The chemical problem at this site was to cover exposed hydrophobic side chains on a group of β-strands and loops while accommodating the glutamates and backbone polar groups around them. The target was a DNA-directed RNA polymerase subunit from Cannabis sativa, possibly a single domain of it, and the binder was a 64-residue helical miniprotein. Every structure and outcome described here was computed, and no binding was measured.

Target sequence: MFFHIVLERNIQLHPRHFGRSLRDNIVSKLMKDVEGTCSGRHGFVVAITGIEEIGKGLIRDGTGFVTFPVKYQCVVFRPFKGEILEAVVSMVNKMGFFAEAGPVQIFVSNHLIPDDMEFQSGDMPNYTTSDGSVKIQKDSEVRLKIIGTRVDATEIFCIGTIKDDFLGVINDPSAT

Starting binder: MKYRFSKKMMKALSYFVRILRKGFDEKTRKKAIKELRKLQKKKFSKSIVKFLYELIIFLFKLNQ

A model of the two together, with the target as the first chain:
């Protein structure tokens, strides 16, 4: 899910970036540092939408760098337990499969795949029903439910399931 | 950078964010959707295209 929140970050600049463009250099450094990264438990910082405050610079002894505390508004993305996502399968093996929903990686254990699907090894590993009607392989599109998240300072890892009603392969290959 | 978007994803994200920062009017929304359709035609990952579409919708709702 997307959220609009206020975050703070200390932005360190070398004095050569001071002058009439100082604010622009702070904002540029902030964007470079945080956009597209994981912000601890807040999830992925997708876009900065505004600057609320640039605090007074604090000089660090012995280095000459100045640190500016910046309050900024941003859009973040964070997966939640119970959330249903559409994802694209990136890898399949006998322990389950990995899928991606934008920036989020999800693992679905073979225990969380319907029992009527069996692993097939080979050049294109897959899970397939005994009648061959449904197949999960690399690039398959699946609807899955998030049942667990592991969130730390640098990553979000999710566990998902397709073992429920209305979950599984999105098999509308209609080109029309 | 293990937990960042890919370079290709970051370029696309930056581009759409720049478009949307110019305004939240109908003209900007139409441009963003048009550019997103170009990514679909280039076989950009379906999950990335869906993510960008939902971001566009979220940002427009945010400024209502």
């Amino acid at each position: 899910m997307f959220f609009h929140i206020v975050l703070e970050r200390n932005i360190q600049l070398h004095p050569r970036h001071f002058g009439r463009s100082l604010r622009d250099n702070i904002v540029s450094k902030l964007m470079k540092d945080v956009e597209g990264t994981c912000s601890g438990r807040h999830g992925f910082v997708v876009a900065i939408t505004g600057i609320e405050e640039i605090g007074k610079g604090l000089i660090r002894d012995g280095t000459g760098f100045v640190t500016f505390p910046v309050k900024y508004q941003c859009v973040v993305f964070r997966p939640f337990k119970g959330e249903i996502l559409e994802a694209v399968v990136s890898m399949v093996n006998k322990m389950g499969f990995f899928a991606e929903a934008g920036p989020v990686q999800i693992f679905v254990s073979n225990h969380l795949i319907p029992d009527d699907m069996e692993f097939q090894s080979g050049d294109m590993p897959n899970y397939t029903t005994s009648d061959g009607s449904v197949k999960i392989q690399k690039d398959s599109e699946v609807r899955l439910k998030i049942i667990g998240t592991r969130v730390d300072a640098t990553e979000i890892f999710c566990i998902g399931t397709i073992k429920d009603d209305f979950l599984g392969v999105i098999n509308d290959p209609s080109a029309t | 950078m293990k937990y960042r978007f890919s370079k290709k994803m970051m370029k696309a994200l930056s581009y759409f964010v720049r478009i949307l920062r110019k305004g939240f009017d109908e003209k900007t929304r139409k441009k963003a959707i048009k550019e997103l359709r170009k990514l679909q035609k280039k076989k950009f990952s379906k999950s990335i295209v869906k993510f960008l579409y939902e971001l566009i919708i979220f940002l427009f709702k945010l400024n209502q």

In the starting model, the binder's N-terminal loop and first helix lay along target Gly36, Phe44, Val46 and Ala47, while its third helix covered target Phe2, Val75 and Phe77. Each candidate was made from, and compared with, the best design so far, called the reference.

## Candidate 1

The pair p.Leu13Phe/p.Phe58His scored far below the reference. Binder Leu13 had rested on target Val46, and binder Phe58 on target Phe2, Phe3, His4 and Val75, but the candidate could not be placed reliably. Extra bulk at position 13 or polarity at 58 could have been responsible.

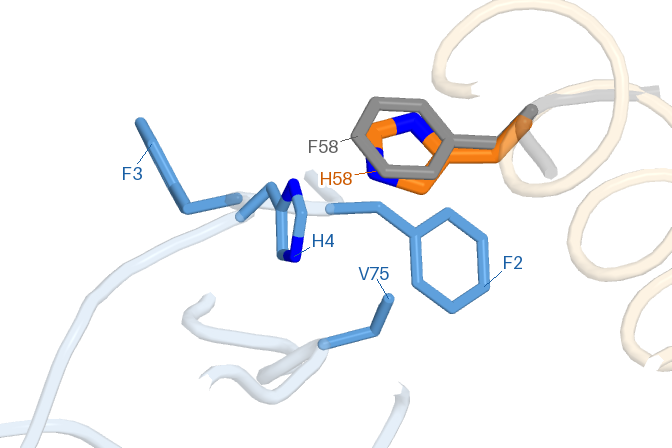
The p.Phe58His site with target Phe2, Phe3, His4 and Val75, showing the old side chain in gray, the new in orange and target residues in blue. Each close-up shows one of several predicted models, with close polar atoms joined by dashes; the description keeps to bonds found in a majority of the models.

## Candidate 2

On its own, p.Phe51Met was predicted to be strongly deleterious. The binder's ring had sat among target Phe2, Val46, Phe77, Gly102 and Pro103, and no credible complex emerged without it. Methionine is hydrophobic too, but its flexible chain probably could not replace a broad, rigid aromatic face.

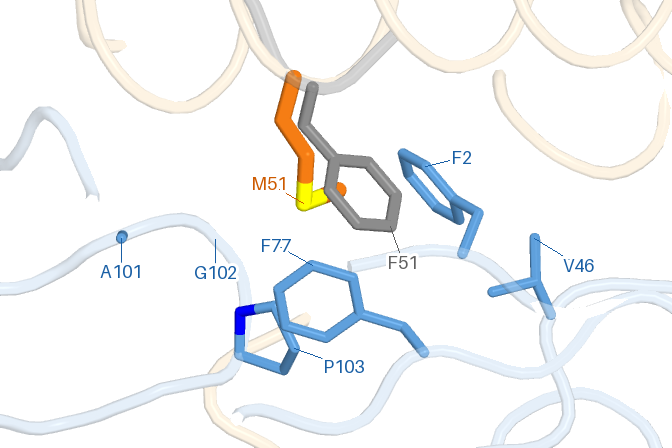
The p.Phe51Met site with target Phe2, Val46, Phe77 and Pro103.

## Candidate 3

The substitution p.Lys2Asn was predicted to be neutral. Neither side chain touched the target consistently from this part of the binder's loop, and the reference was retained.

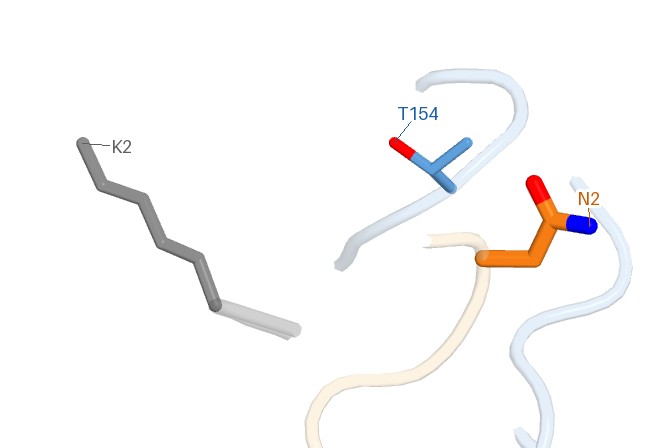
The p.Lys2Asn site near target Thr154, with the old binder superimposed on the new pose.

## Candidate 4

With p.Tyr3Arg, the design scored level with the reference. Binder Tyr3 had leaned on target Glu155, whereas arginine only brushed target Lys32, Gly36 and Thr37. Binder Lys46 gained a backbone hydrogen bond with target Glu141, so small losses and gains may have cancelled. The substitution was not kept.

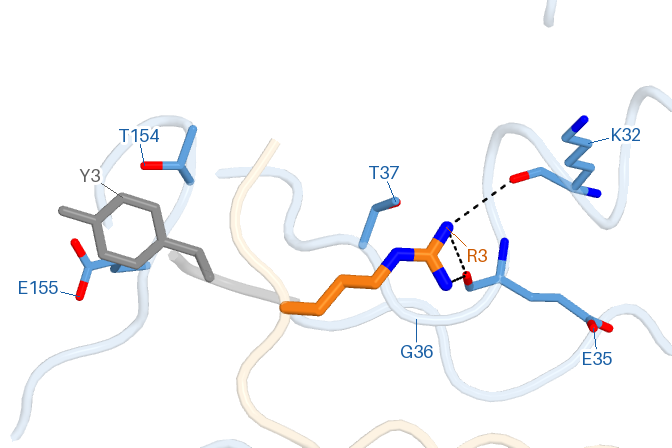
The p.Tyr3Arg site with target Lys32, Gly36, Thr37 and Glu155.

## Candidate 5

In silico, p.Leu59Val made no appreciable difference. Binder Leu59 had grazed target Thr49 and Val75, and valine still just reached Val75. Shortening so peripheral a side chain apparently cost little, and the reference stayed.

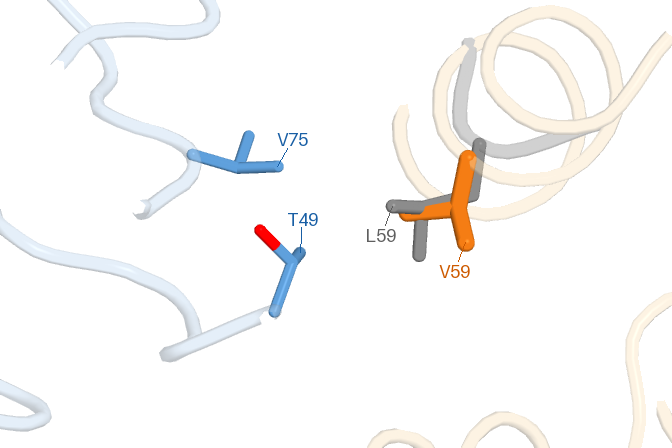
The p.Leu59Val site with target Thr49 and Val75.

## Candidate 6

The combination p.Arg21Asn/p.Leu62His underperformed the reference in silico. Binder Arg21 had lain against target Met31, formed a salt bridge with Glu35 and hydrogen-bonded to the Ile48 backbone. The short, uncharged asparagine managed only a glancing contact with target Thr49. Binder His62 also gave up leucine's packing on target His4, so either loss could have mattered.

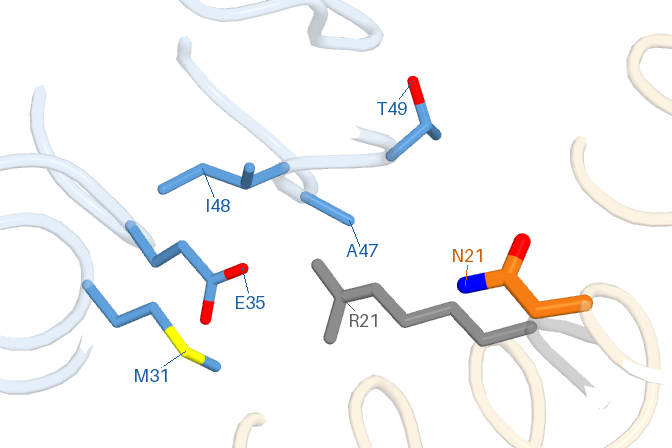
The p.Arg21Asn site with target Met31, Glu35, Ile48 and Thr49.

## Candidate 7

Alone, p.Phe58Met scored below the reference. The binder's packing against target Phe2, Phe3, His4 and Val75 gave way to an uncertain pose. As at position 51, hydrophobicity without a ring seemed insufficient, although the penalty was smaller.

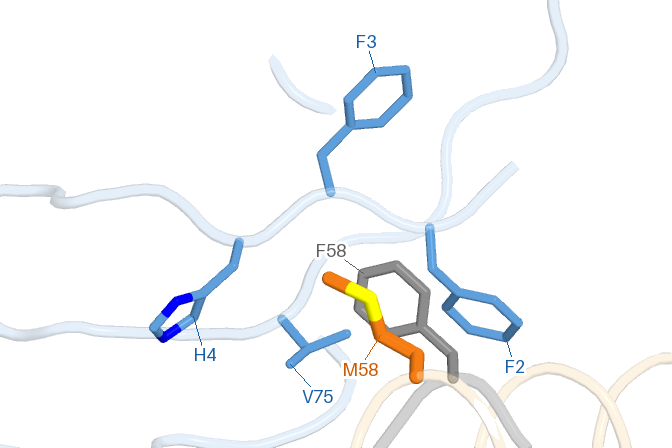
The p.Phe58Met site with target Phe2, Phe3, His4 and Val75.

## Candidate 8

Together, p.Tyr3Thr/p.Arg4Gly were predicted to be neutral. Binder Thr3 exchanged tyrosine's packing on target Glu155 for a light touch on Thr154. Binder Arg4 had held no persistent contact, and glycine merely skimmed target Gly102 and Pro103. Neither original side chain seemed essential here, though both were retained.

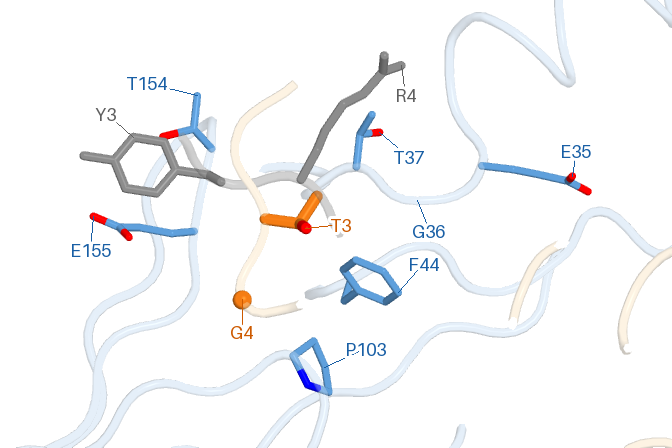
The p.Tyr3Thr/p.Arg4Gly sites with target Gly36, Pro103, Thr154 and Glu155.

## Candidate 9

The candidate carrying p.Phe51Ile scored far below the reference. No trustworthy pose remained once the binder's ring was removed from target Phe2, Val46, Phe77, Gly102 and Pro103. Short, branched isoleucine fared as poorly as methionine, suggesting that this hollow needed phenylalanine's size and flatness.

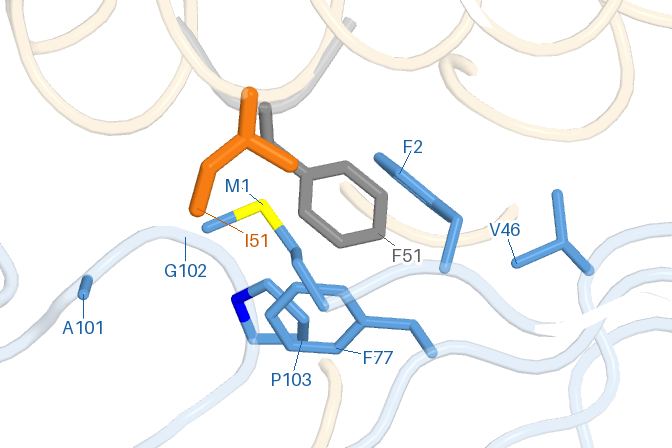
The p.Phe51Ile site with target Phe2, Val46, Phe77 and Pro103.

## Candidate 10

The substitution p.Val17Leu was predicted to be strongly beneficial and was carried into the new reference. Leucine packed on target Ala47, as valine had. The new interactions lay elsewhere: backbone-to-backbone hydrogen bonds joined binder Tyr3 to target Cys38 and binder Phe5 to target Gly36. Leucine reaches farther and suits a helix better than valine, so it may have seated the first helix in a way that let the preceding loop pair with the target backbone.

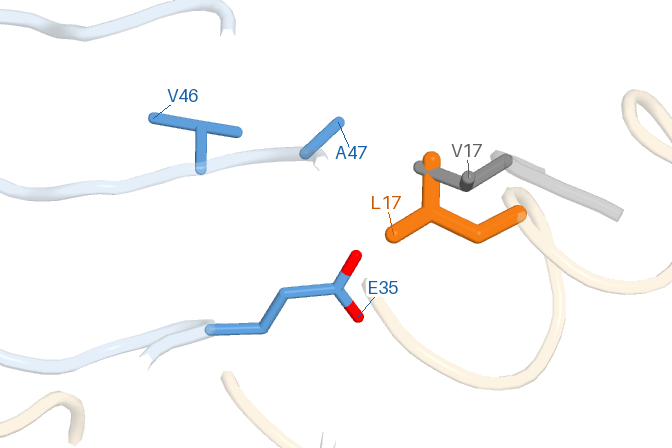
The p.Val17Leu site with target Glu35, Val46 and Ala47.

## Candidate 11

Against this reference, p.Phe5Tyr/p.Met9Val underperformed badly in silico. Binder Tyr5 still touched target Phe44 and Pro103 and reached Gly102, but lost both the packing and the backbone hydrogen bond that phenylalanine had made with Gly36. Binder Val9 lost methionine's contact with target Gly102 and Pro103. New hydrogen bonds from binder Arg4 to the backbone of target Lys32, Asp33 and Glu35 evidently did not compensate. The added hydroxyl, the shortened side chain or both may have displaced the loop.

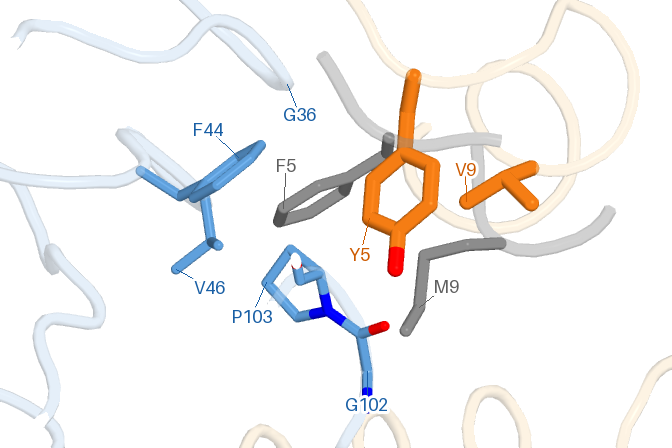
The p.Phe5Tyr/p.Met9Val sites with target Gly36, Phe44, Gly102 and Pro103.

## Candidate 12

The isomeric swap p.Leu17Ile scored far below the reference. Isoleucine did not maintain the contact with target Ala47, and binder Phe51 came away from target Val46. Isoleucine and valine both branch at the β-carbon and both trailed leucine by a wide margin, which pointed to shape as the deciding property.

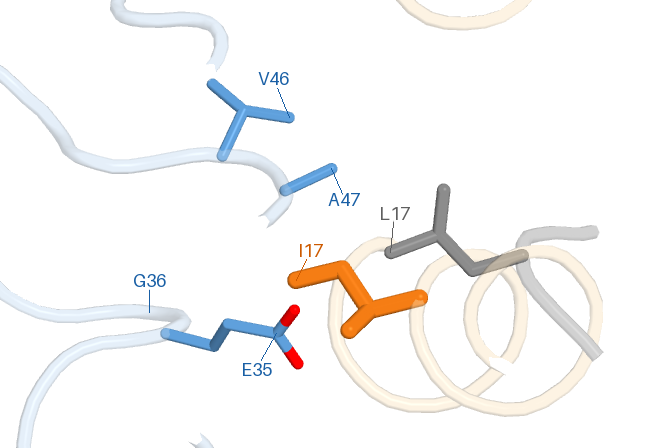
The p.Leu17Ile site with target Glu35, Val46 and Ala47.

## Candidate 13

A large deleterious effect was predicted for p.Phe51Lys/p.Leu59Tyr. The complex could not be modelled with confidence. Lysine put a charge where the binder's ring had met target Phe2, Val46 and Phe77, the likelier cause given the earlier results at position 51. A contribution from bulky tyrosine beside target Thr49 and Val75 could not be excluded.

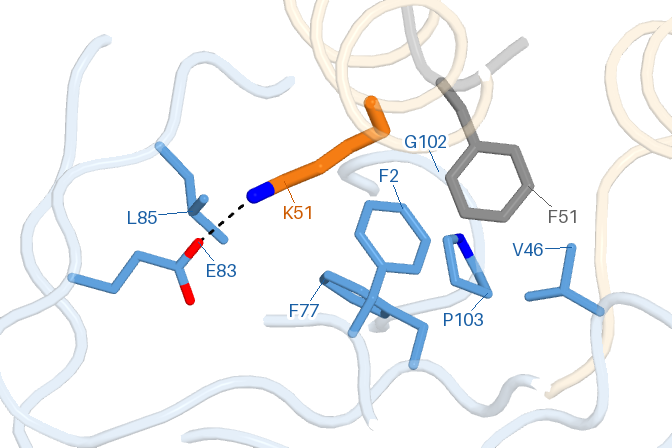
The p.Phe51Lys site with target Phe2, Val46, Phe77 and Pro103.

## Candidate 14

The p.Thr28Ile candidate scored about the same as the reference. Neither residue engaged the target from the binder's second helix. Binder Tyr3 picked up packing on target Glu155, and binder Ser47 a hydrogen bond to the target's Gly102 backbone, but these brought no clear advantage and threonine stayed.

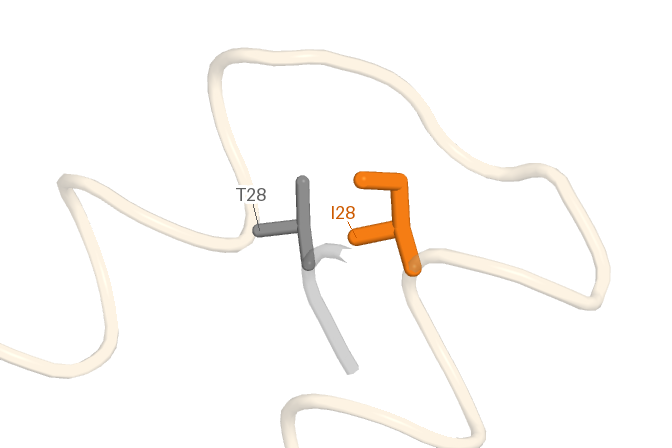
The p.Thr28Ile site, with no target residue close enough to be drawn.

## Candidate 15

In silico, p.Leu55Asn underperformed by a wide margin. Binder Leu55 had packed on target Phe2 and Val46, between the binder's Phe51 and Phe58, and its replacement left no dependable pose. An amide there would probably have been buried without hydrogen-bonding partners.

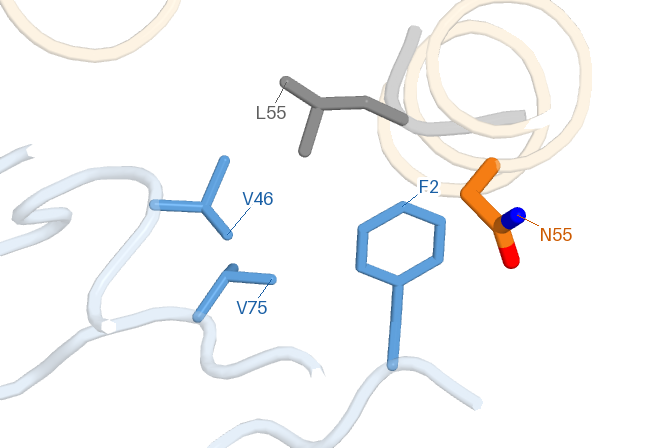
The p.Leu55Asn site with target Phe2, Val46 and Val75, the candidate superimposed on the earlier design's pose.

## Candidate 16

The pair p.Arg4Tyr/p.Leu59Asn was predicted to be strongly deleterious. In this reference, binder Arg4 rested on target Thr37 and binder Leu59 lay at the edge of target Thr49 and Val75, but the candidate found no convincing placement. Both positions had tolerated other substitutions in the starting design, and these modest contacts did not explain so large a drop.

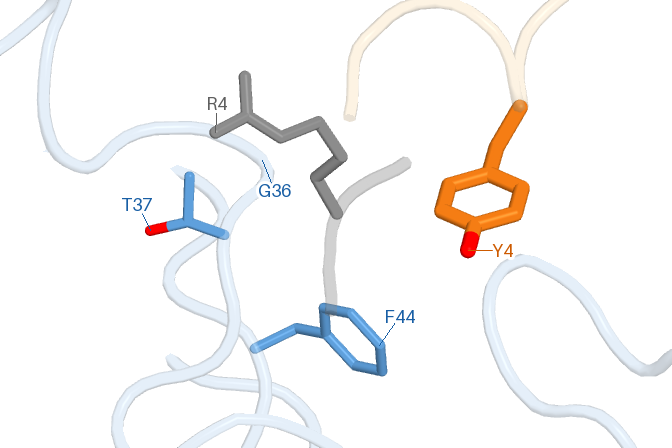
The p.Arg4Tyr site with target Gly36, Thr37 and Phe44, the candidate superimposed on the earlier design's pose.

## Candidate 17

With p.Lys2Asn/p.Leu13Asn, the design outperformed the reference in silico, and both substitutions were kept. Binder Asn13 replaced leucine's packing on target Val46 with a hydrogen bond to that residue's backbone. Binder Phe5 now packed on Val46, and binder Lys46 hydrogen-bonded to the backbone of target Asp139. Binder Asn2 only brushed target Phe44 and Thr154, losing lysine's faint contacts with Glu100, Glu155 and Ile156. The earlier neutrality of p.Lys2Asn hinted that Asn13 supplied the gain, but that test used a different reference and Asn13 was never tried alone.

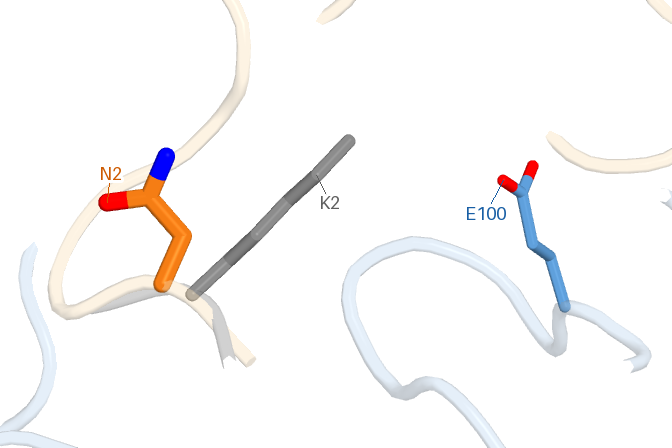
The p.Lys2Asn site with target Glu100.

## What the predictions favored

The best design carried p.Lys2Asn/p.Leu13Asn/p.Val17Leu. It scored far above the starting binder, with a confidently predicted interface.

Final binder: MNYRFSKKMMKANSYFLRILRKGFDEKTRKKAIKELRKLQKKKFSKSIVKFLYELIIFLFKLNQ

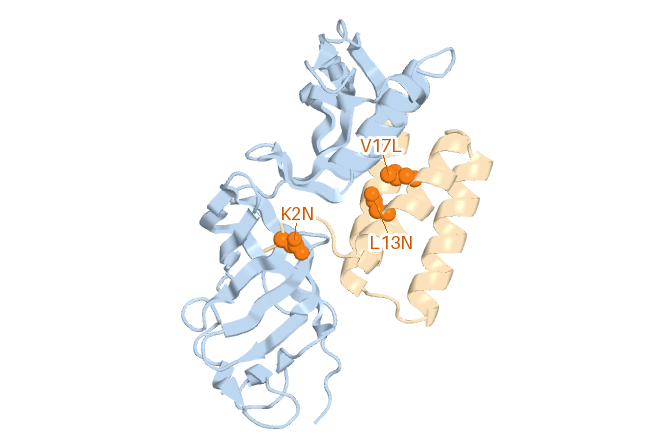
The final complex, with the target in pale blue, the binder in pale orange and the side chains changed from the start as orange spheres.

The predictions favored a hydrophobic stripe on the binder's third helix: Phe51 against target Phe2, Val46 and Phe77, Leu55 beside it, and Phe58 over target Phe2, Phe3, His4 and Val75. On the first helix they favored Leu17 against target Ala47, with the preceding loop paired to the backbone of target Gly36 and Cys38.

On evidence from paired substitutions only, they also favored keeping binder Phe5, Met9 and Leu62 for packing, Arg21 to reach target Glu35, and Asn13 to meet the backbone of target Val46. Binder positions 2, 3 and 28 appeared permissive for the residues tried.

The changes to avoid, by these predictions, were loss of the ring at binder position 51 or 58, a polar side chain at 55, and β-branching at 17.